# Mutations in a minibinder against an HTH cro/C1-type domain

The binder covers a patch of helices and connecting loops on its target, an HTH cro/C1-type domain-containing protein. This surface mixes charged side chains, notably arginines, with small polar residues and hydrophobic methionines and leucines. The binder is a 70-residue miniprotein that faces it with two helices.

Target sequence: MGQGTLLFRASLGAVLRAERMRQSMTLRDLSARARVSLGYISEIERGQKEASSELLAALCEALDLPLSSVLRDVSDHVETQELALLPVPGLVERDLRAGDGDVVASAA

Starting binder sequence: SFIDDLLDEIHEFLNGILDILAVAIDKYENILEENPDDEEAKKILEKAKILYDIFKGHFEFIIYLKKKRQ

All structures and outcomes here are computed, and none rests on a binding measurement. Each round mutates the binder in the best design so far and is compared with that design.

## Round 1: Asp26Gly and Ile63Pro

Asp26, in the binder's first helix, grazes the target's Gly39, while Ile63, in the second, rests on target Ser24. Replacing them with glycine and proline is predicted to destabilize the complex severely. No reliable binding pose emerges. Both residues tend to disrupt helices, so either could be responsible, and the starting design stays.

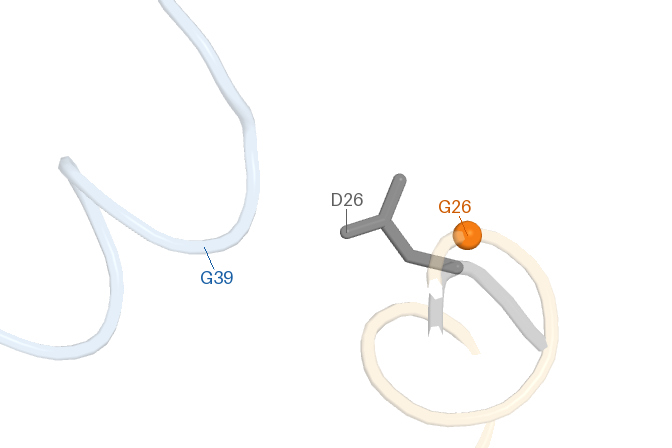
Asp26Gly near target Gly39, with the old side chain gray, the new one orange and target residues blue. The close-ups each come from a single predicted structure, whose polar contacts are dashed; some don't hold up in repeat predictions, and the text doesn't count them.

## Round 2: Gly16Asn

Gly16, in the first helix, only brushes target Arg17. With asparagine here the design ranks higher and becomes the best so far. The new amide hydrogen-bonds to Arg17, and the gain probably comes from giving that arginine a polar partner where glycine offers no side chain.

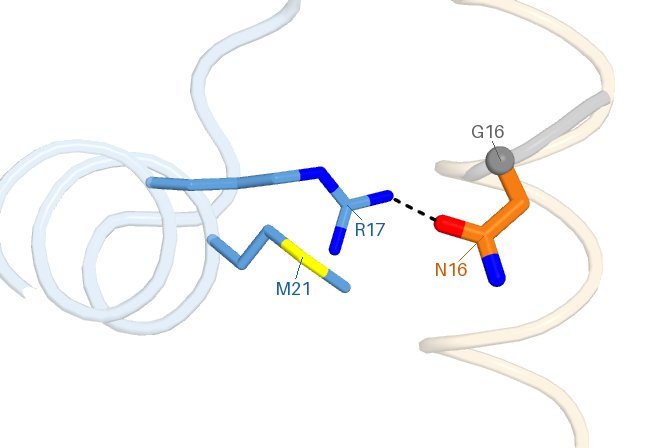
Gly16Asn with target Arg17 and Met21.

## Round 3: Leu18Tyr

Leu18, also in the first helix, lies at the edge of contact with target Thr26. Tyrosine is computed to be highly unfavorable, and the model cannot place the binder with confidence. The larger, rigid ring may not fit the space that leucine occupies, so Leu18 remains.

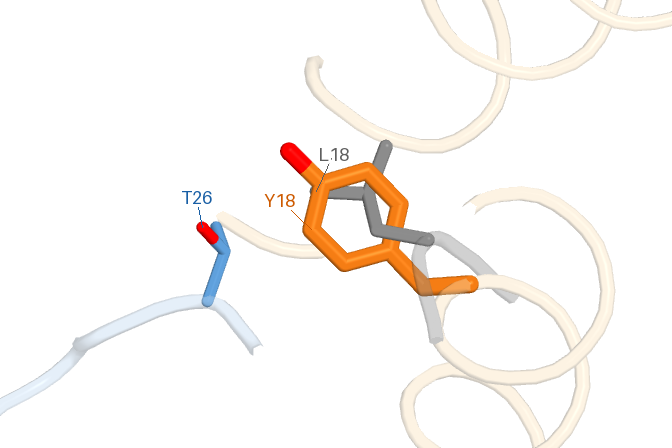
Leu18Tyr beside target Thr26.

## Round 4: Phe59Leu

From the second helix, Phe59 lies against Ser24 and Thr26 in a target loop. The leucine variant ranks far lower and has no dependable pose. Leucine is still hydrophobic, which suggests that the reach or flat face of the ring matters for covering this loop. Phe59 is retained.

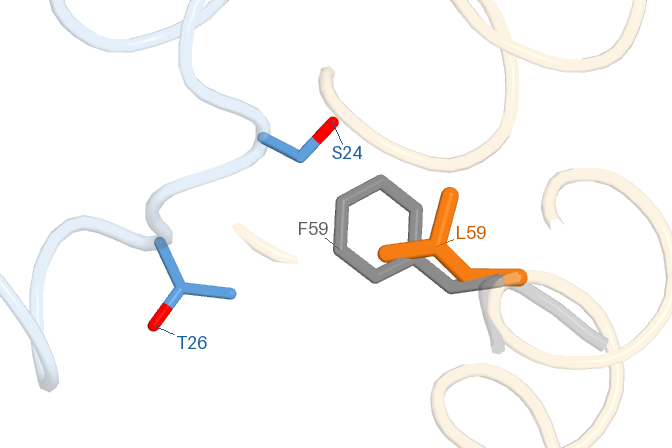
Phe59Leu with target Ser24 and Thr26.

## Round 5: Asp26Phe

The binder's Asp26 makes only glancing contact with target Gly39. Phenylalanine in its place is predicted to stabilize the complex and is carried forward. The ring packs against target Leu38 and Gly39. Because glycine has no side chain, it leaves an open patch of helix that a flat, nonpolar group probably covers better than a carboxylate.

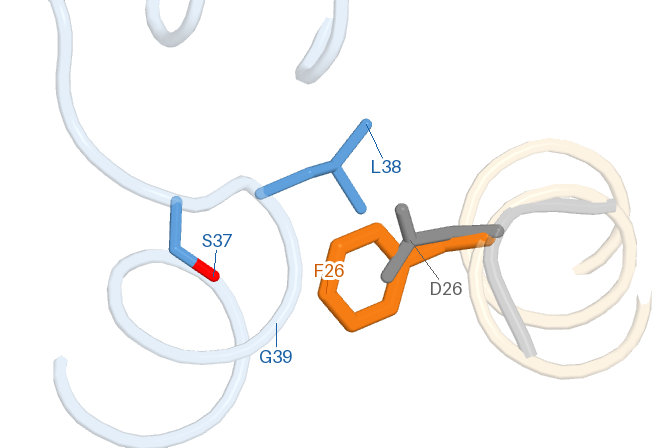
Asp26Phe with target Ser37, Leu38 and Gly39.

## Round 6: Asn15Leu and Val23Phe

Both positions are in the first helix, where Asn15 now leans on target Met21 and Val23 skims target Leu27, Leu38 and Ser42. The double mutant ranks lower and is dropped. Leu15 contacts Met21 and Thr26, and Phe23 meets Gly39 and Ser42, but the binder's Phe59 loses its contact with Thr26. The added bulk may shift the binder, though this round cannot separate the two mutations.

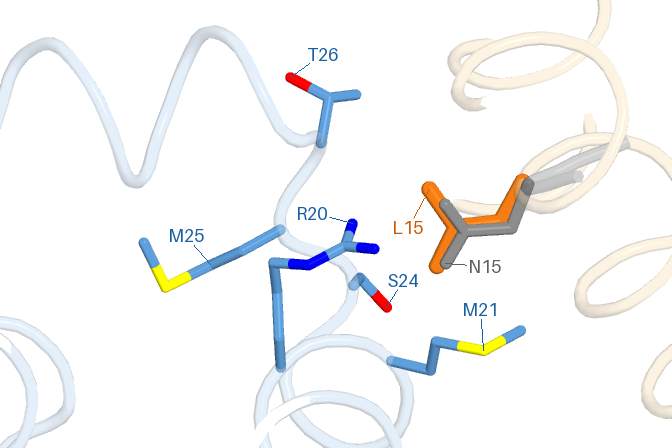
Asn15Leu with target Arg20, Met21, Ser24, Met25 and Thr26.

## Round 7: Ala22Leu

In the best design so far, the methyl group of Ala22 in the first helix sits against target Leu38. Enlarging it to leucine is predicted to destabilize the complex greatly, and the mutation is discarded. No credible pose is found, perhaps because the helix lies too close to the target to admit a larger group.

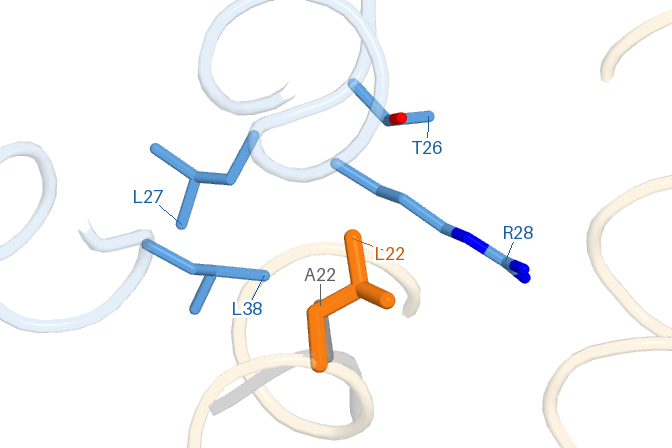
Ala22Leu with target Thr26, Leu27, Arg28 and Leu38.

## Round 8: Ala22Met

The same alanine, in contact with target Leu38, now becomes methionine, which is unbranched and flexible. This variant ranks far lower, with its placement on the target uncertain. Flexibility apparently does not make up for the extra volume, and Ala22 stays.

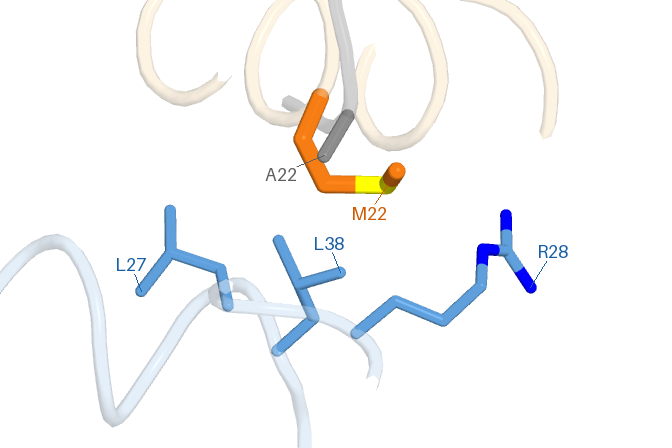
Ala22Met with target Leu27, Arg28 and Leu38.

## Round 9: Leu18Glu and Asp19Gln

The binder's Leu18 grazes target Thr26. Its neighbor Asp19 forms salt bridges with target Arg17 and Arg20 and packs on Leu27, although it also lies near the like-charged Glu45. The pair of mutations is computed to be strongly unfavorable, yields no trustworthy pose and is set aside. Neutral glutamine cannot keep the salt bridges, and glutamate puts a charge in place of a hydrophobic side chain. Either could account for the loss.

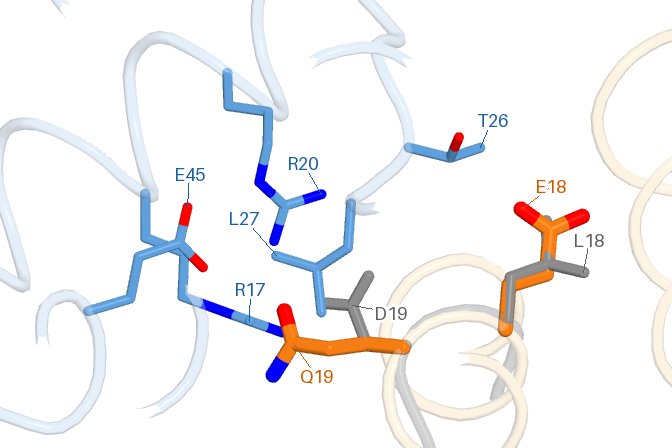
Asp19Gln and Leu18Glu laid onto the earlier design's pose, with target Arg17, Arg20, Thr26, Leu27 and Glu45.

## Round 10: Ala22Ile

Isoleucine, which branches close to the backbone, replaces the Ala22 methyl beside target Leu38. The design ranks far lower and lacks a convincing pose, so alanine is kept. Three differently shaped hydrophobic residues give the same result here, pointing to size as the likely limit.

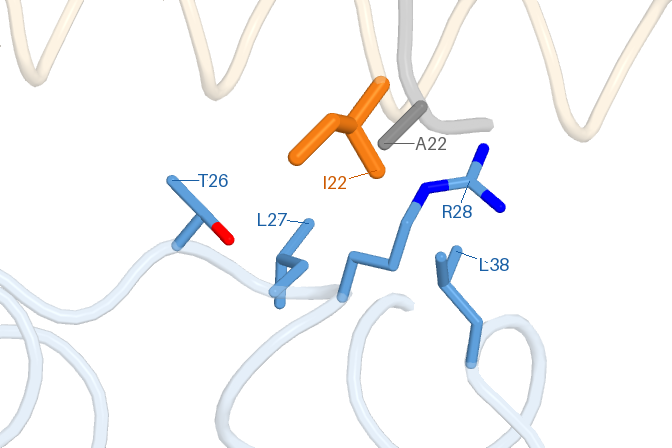
Ala22Ile with target Thr26, Leu27, Arg28 and Leu38.

## Round 11: Val23Phe

Val23, in light contact with target Leu27, Leu38 and Ser42, is now mutated alone. Phenylalanine is predicted to destabilize the complex by a wide margin and is not adopted. The ring again packs on Gly39 and Ser42, contacts that do not explain the loss. Since the drop in round 6 is smaller, Leu15 may partly offset the cost of Phe23 there.

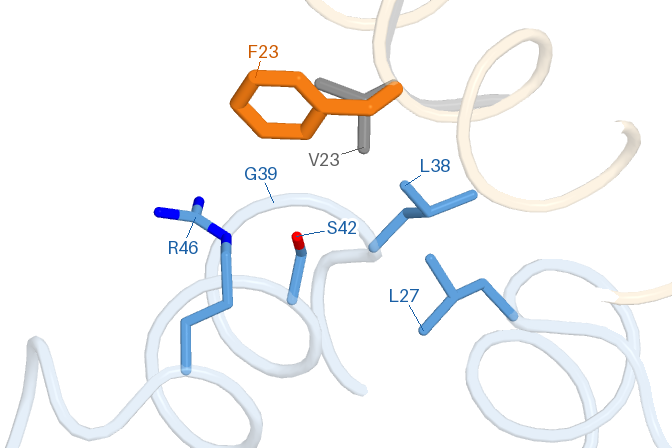
Val23Phe with target Leu27, Leu38, Gly39, Ser42 and Arg46.

## Round 12: Asn16Trp and Tyr52Glu

Asn16 hydrogen-bonds to target Arg17, and Tyr52, in the second helix, lies against target Arg28. Together the mutations are computed to be very unfavorable, and neither is kept. Trp16 loses the hydrogen bond and hardly reaches Arg17, while Glu52 trades ring packing for a salt bridge with Arg28. The new charge pair is not enough to rescue the design, but the blame cannot be assigned to one position.

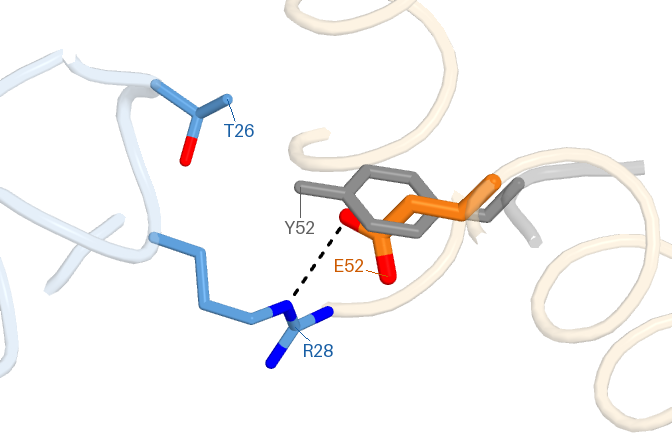
Tyr52Glu with target Thr26 and Arg28.

## Round 13: Asp53Gly and His58Gln

Asp53 and His58 belong to the second helix, and neither makes lasting contact with the target. The variant ranks about level with the best design so far, which stays in place. Gly53 and Gln58 also keep clear of the target, which probably explains the lack of effect.

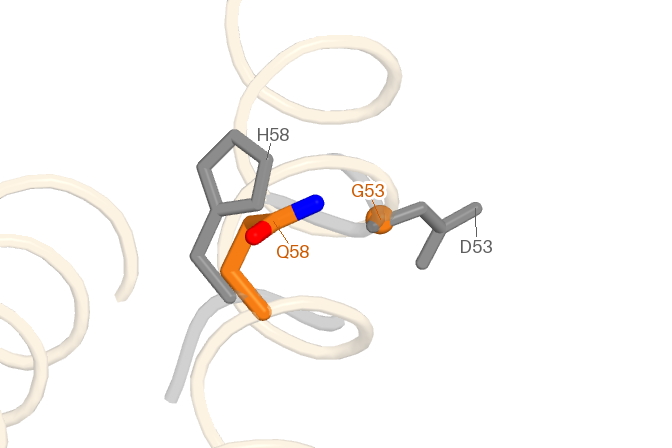
Asp53Gly and His58Gln, with no target residue close enough to be drawn.

## Round 14: Phe26Arg and Ile63Thr

The binder's Phe26 covers target Leu38 and Gly39, and Ile63 rests on target Ser24. With arginine and threonine the design ranks far lower and is rejected. Its pose is unresolved. Both mutations make a nonpolar contact more polar, and Arg26 adds positive charge near an arginine-rich surface, but their separate costs are unknown.

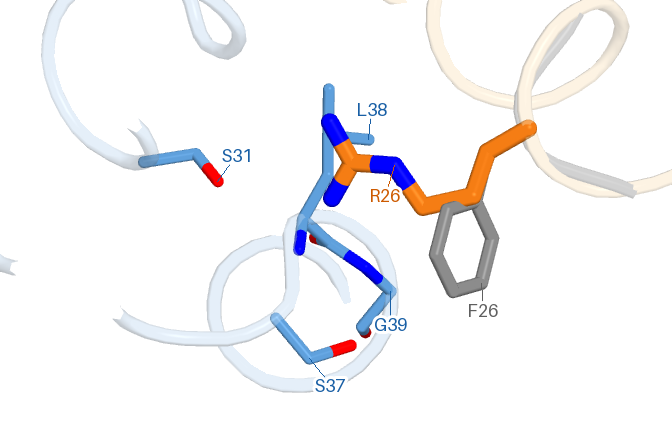
Phe26Arg laid onto the earlier design's pose, with target Ser31, Ser37, Leu38 and Gly39.

## Round 15: Tyr52Phe

Tyr52 packs against target Arg28, and this mutation removes only its hydroxyl. The change is computed to be unfavorable, so tyrosine stays. Phe52 still contacts Arg28, but the interface shifts elsewhere. Binder Leu18 settles on Thr26 and Asp19 hydrogen-bonds to the Leu27 backbone, while Ala22 leaves Leu38 and both Lys56 and Phe59 leave Thr26. The hydroxyl may help position the second helix, although no specific partner for it is evident.

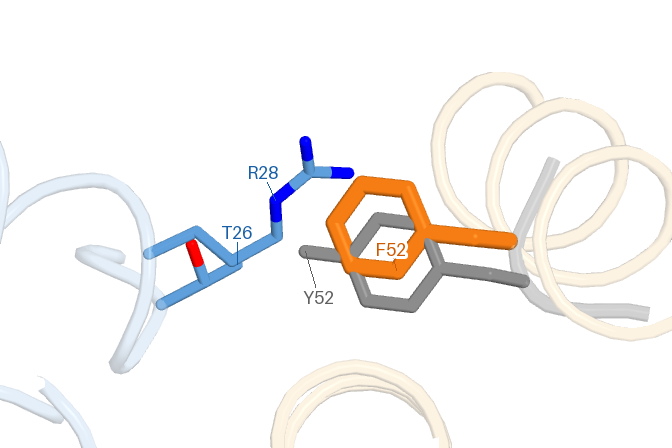
Tyr52Phe with target Thr26 and Arg28.

## Round 16: Asn15Ile and Lys56Arg

Asn15 in the first helix contacts target Met21, and Lys56 in the second lies against target Thr26. The combination is predicted to stabilize the complex and becomes the best design so far. Ile15 keeps the Met21 contact with a nonpolar side chain, while Arg56 hydrogen-bonds to Thr26 and forms a salt bridge with target Asp29. Binder Leu18 also packs on Thr26, and Asp19 gains a hydrogen bond to the Leu27 backbone and is no longer close to Glu45. Isoleucine plausibly suits methionine, and arginine's broad head can serve several partners, but neither mutation is tested alone.

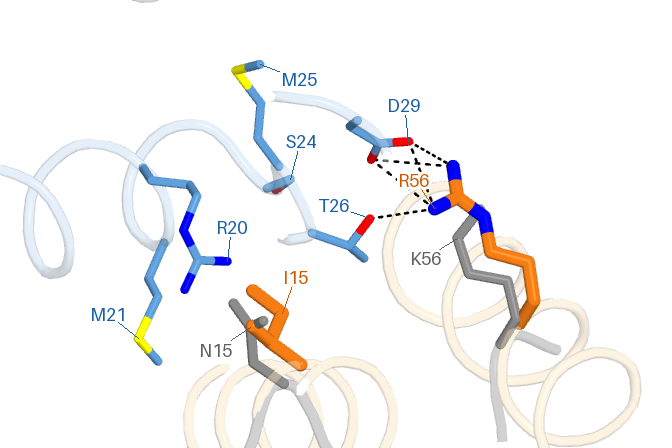
Asn15Ile and Lys56Arg with target Arg20, Met21, Ser24, Met25, Thr26 and Asp29.

## Round 17: Phe59Ile

Phe59 still spans target Ser24 and Thr26. Changing it to isoleucine gives a design that ranks lower and is not kept. Ile59 has no persistent target contact. Binder Ile15 picks up Ser24 and Thr26, but His11 loses its hydrogen bond and packing with Ser24, and Asp19 its salt bridge with Arg17. As with leucine, a smaller aliphatic side chain seems unable to stand in for the ring.

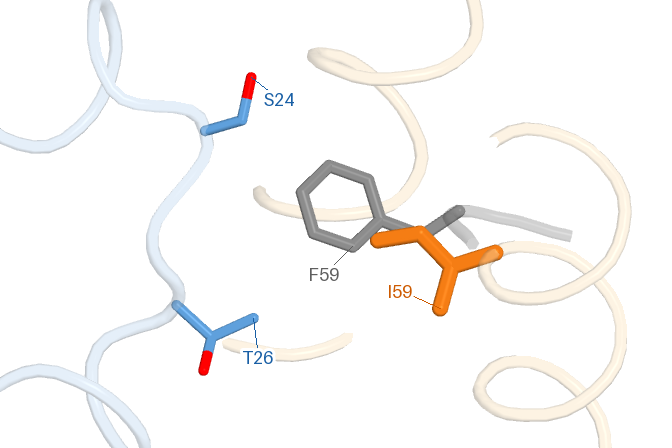
Phe59Ile with target Ser24 and Thr26.

## The final design

The best design overall comes from round 16 and carries Asn15Ile, Gly16Asn, Asp26Phe and Lys56Arg. It ranks far higher than the start, and its interface is predicted with confidence.

Final binder sequence: SFIDDLLDEIHEFLINILDILAVAIFKYENILEENPDDEEAKKILEKAKILYDIFRGHFEFIIYLKKKRQ

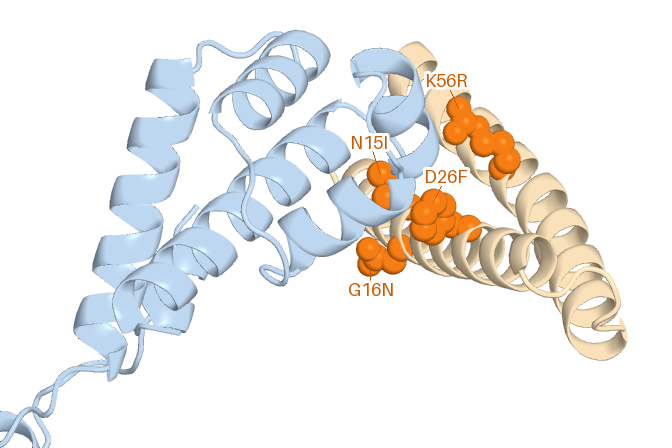
The whole final complex, with the target pale blue, the binder pale orange and side chains that differ from the start as orange spheres.

## What the predictions favor on this target

On the binder's first helix, the predictions favor polar partners for the target's arginines: Asn16 for Arg17, and the acidic Asp19 for Arg17 and Arg20. Nonpolar residues surround them, with Ile15 on Met21, Leu18 on Thr26 and the ring of Phe26 over Leu38 and Gly39. His11 on Ser24 and Glu12 on Met21 also contribute contacts but are untested.

On the second helix, they favor tyrosine at 52 against Arg28, arginine at 56 for Thr26 and Asp29, and phenylalanine at 59 across Ser24 and Thr26, with Ile63 alongside. The support for Ile15, Asp19, Arg56 and Ile63 is less direct, because those positions change only in paired mutations.

The predictions argue against larger hydrophobic residues at 22, tyrosine at 18, phenylalanine at 23 or 52, and leucine or isoleucine at 59. A light contact does not reliably signal spare room: of positions 18, 23 and 26, only 26 benefits from an aromatic ring in these models.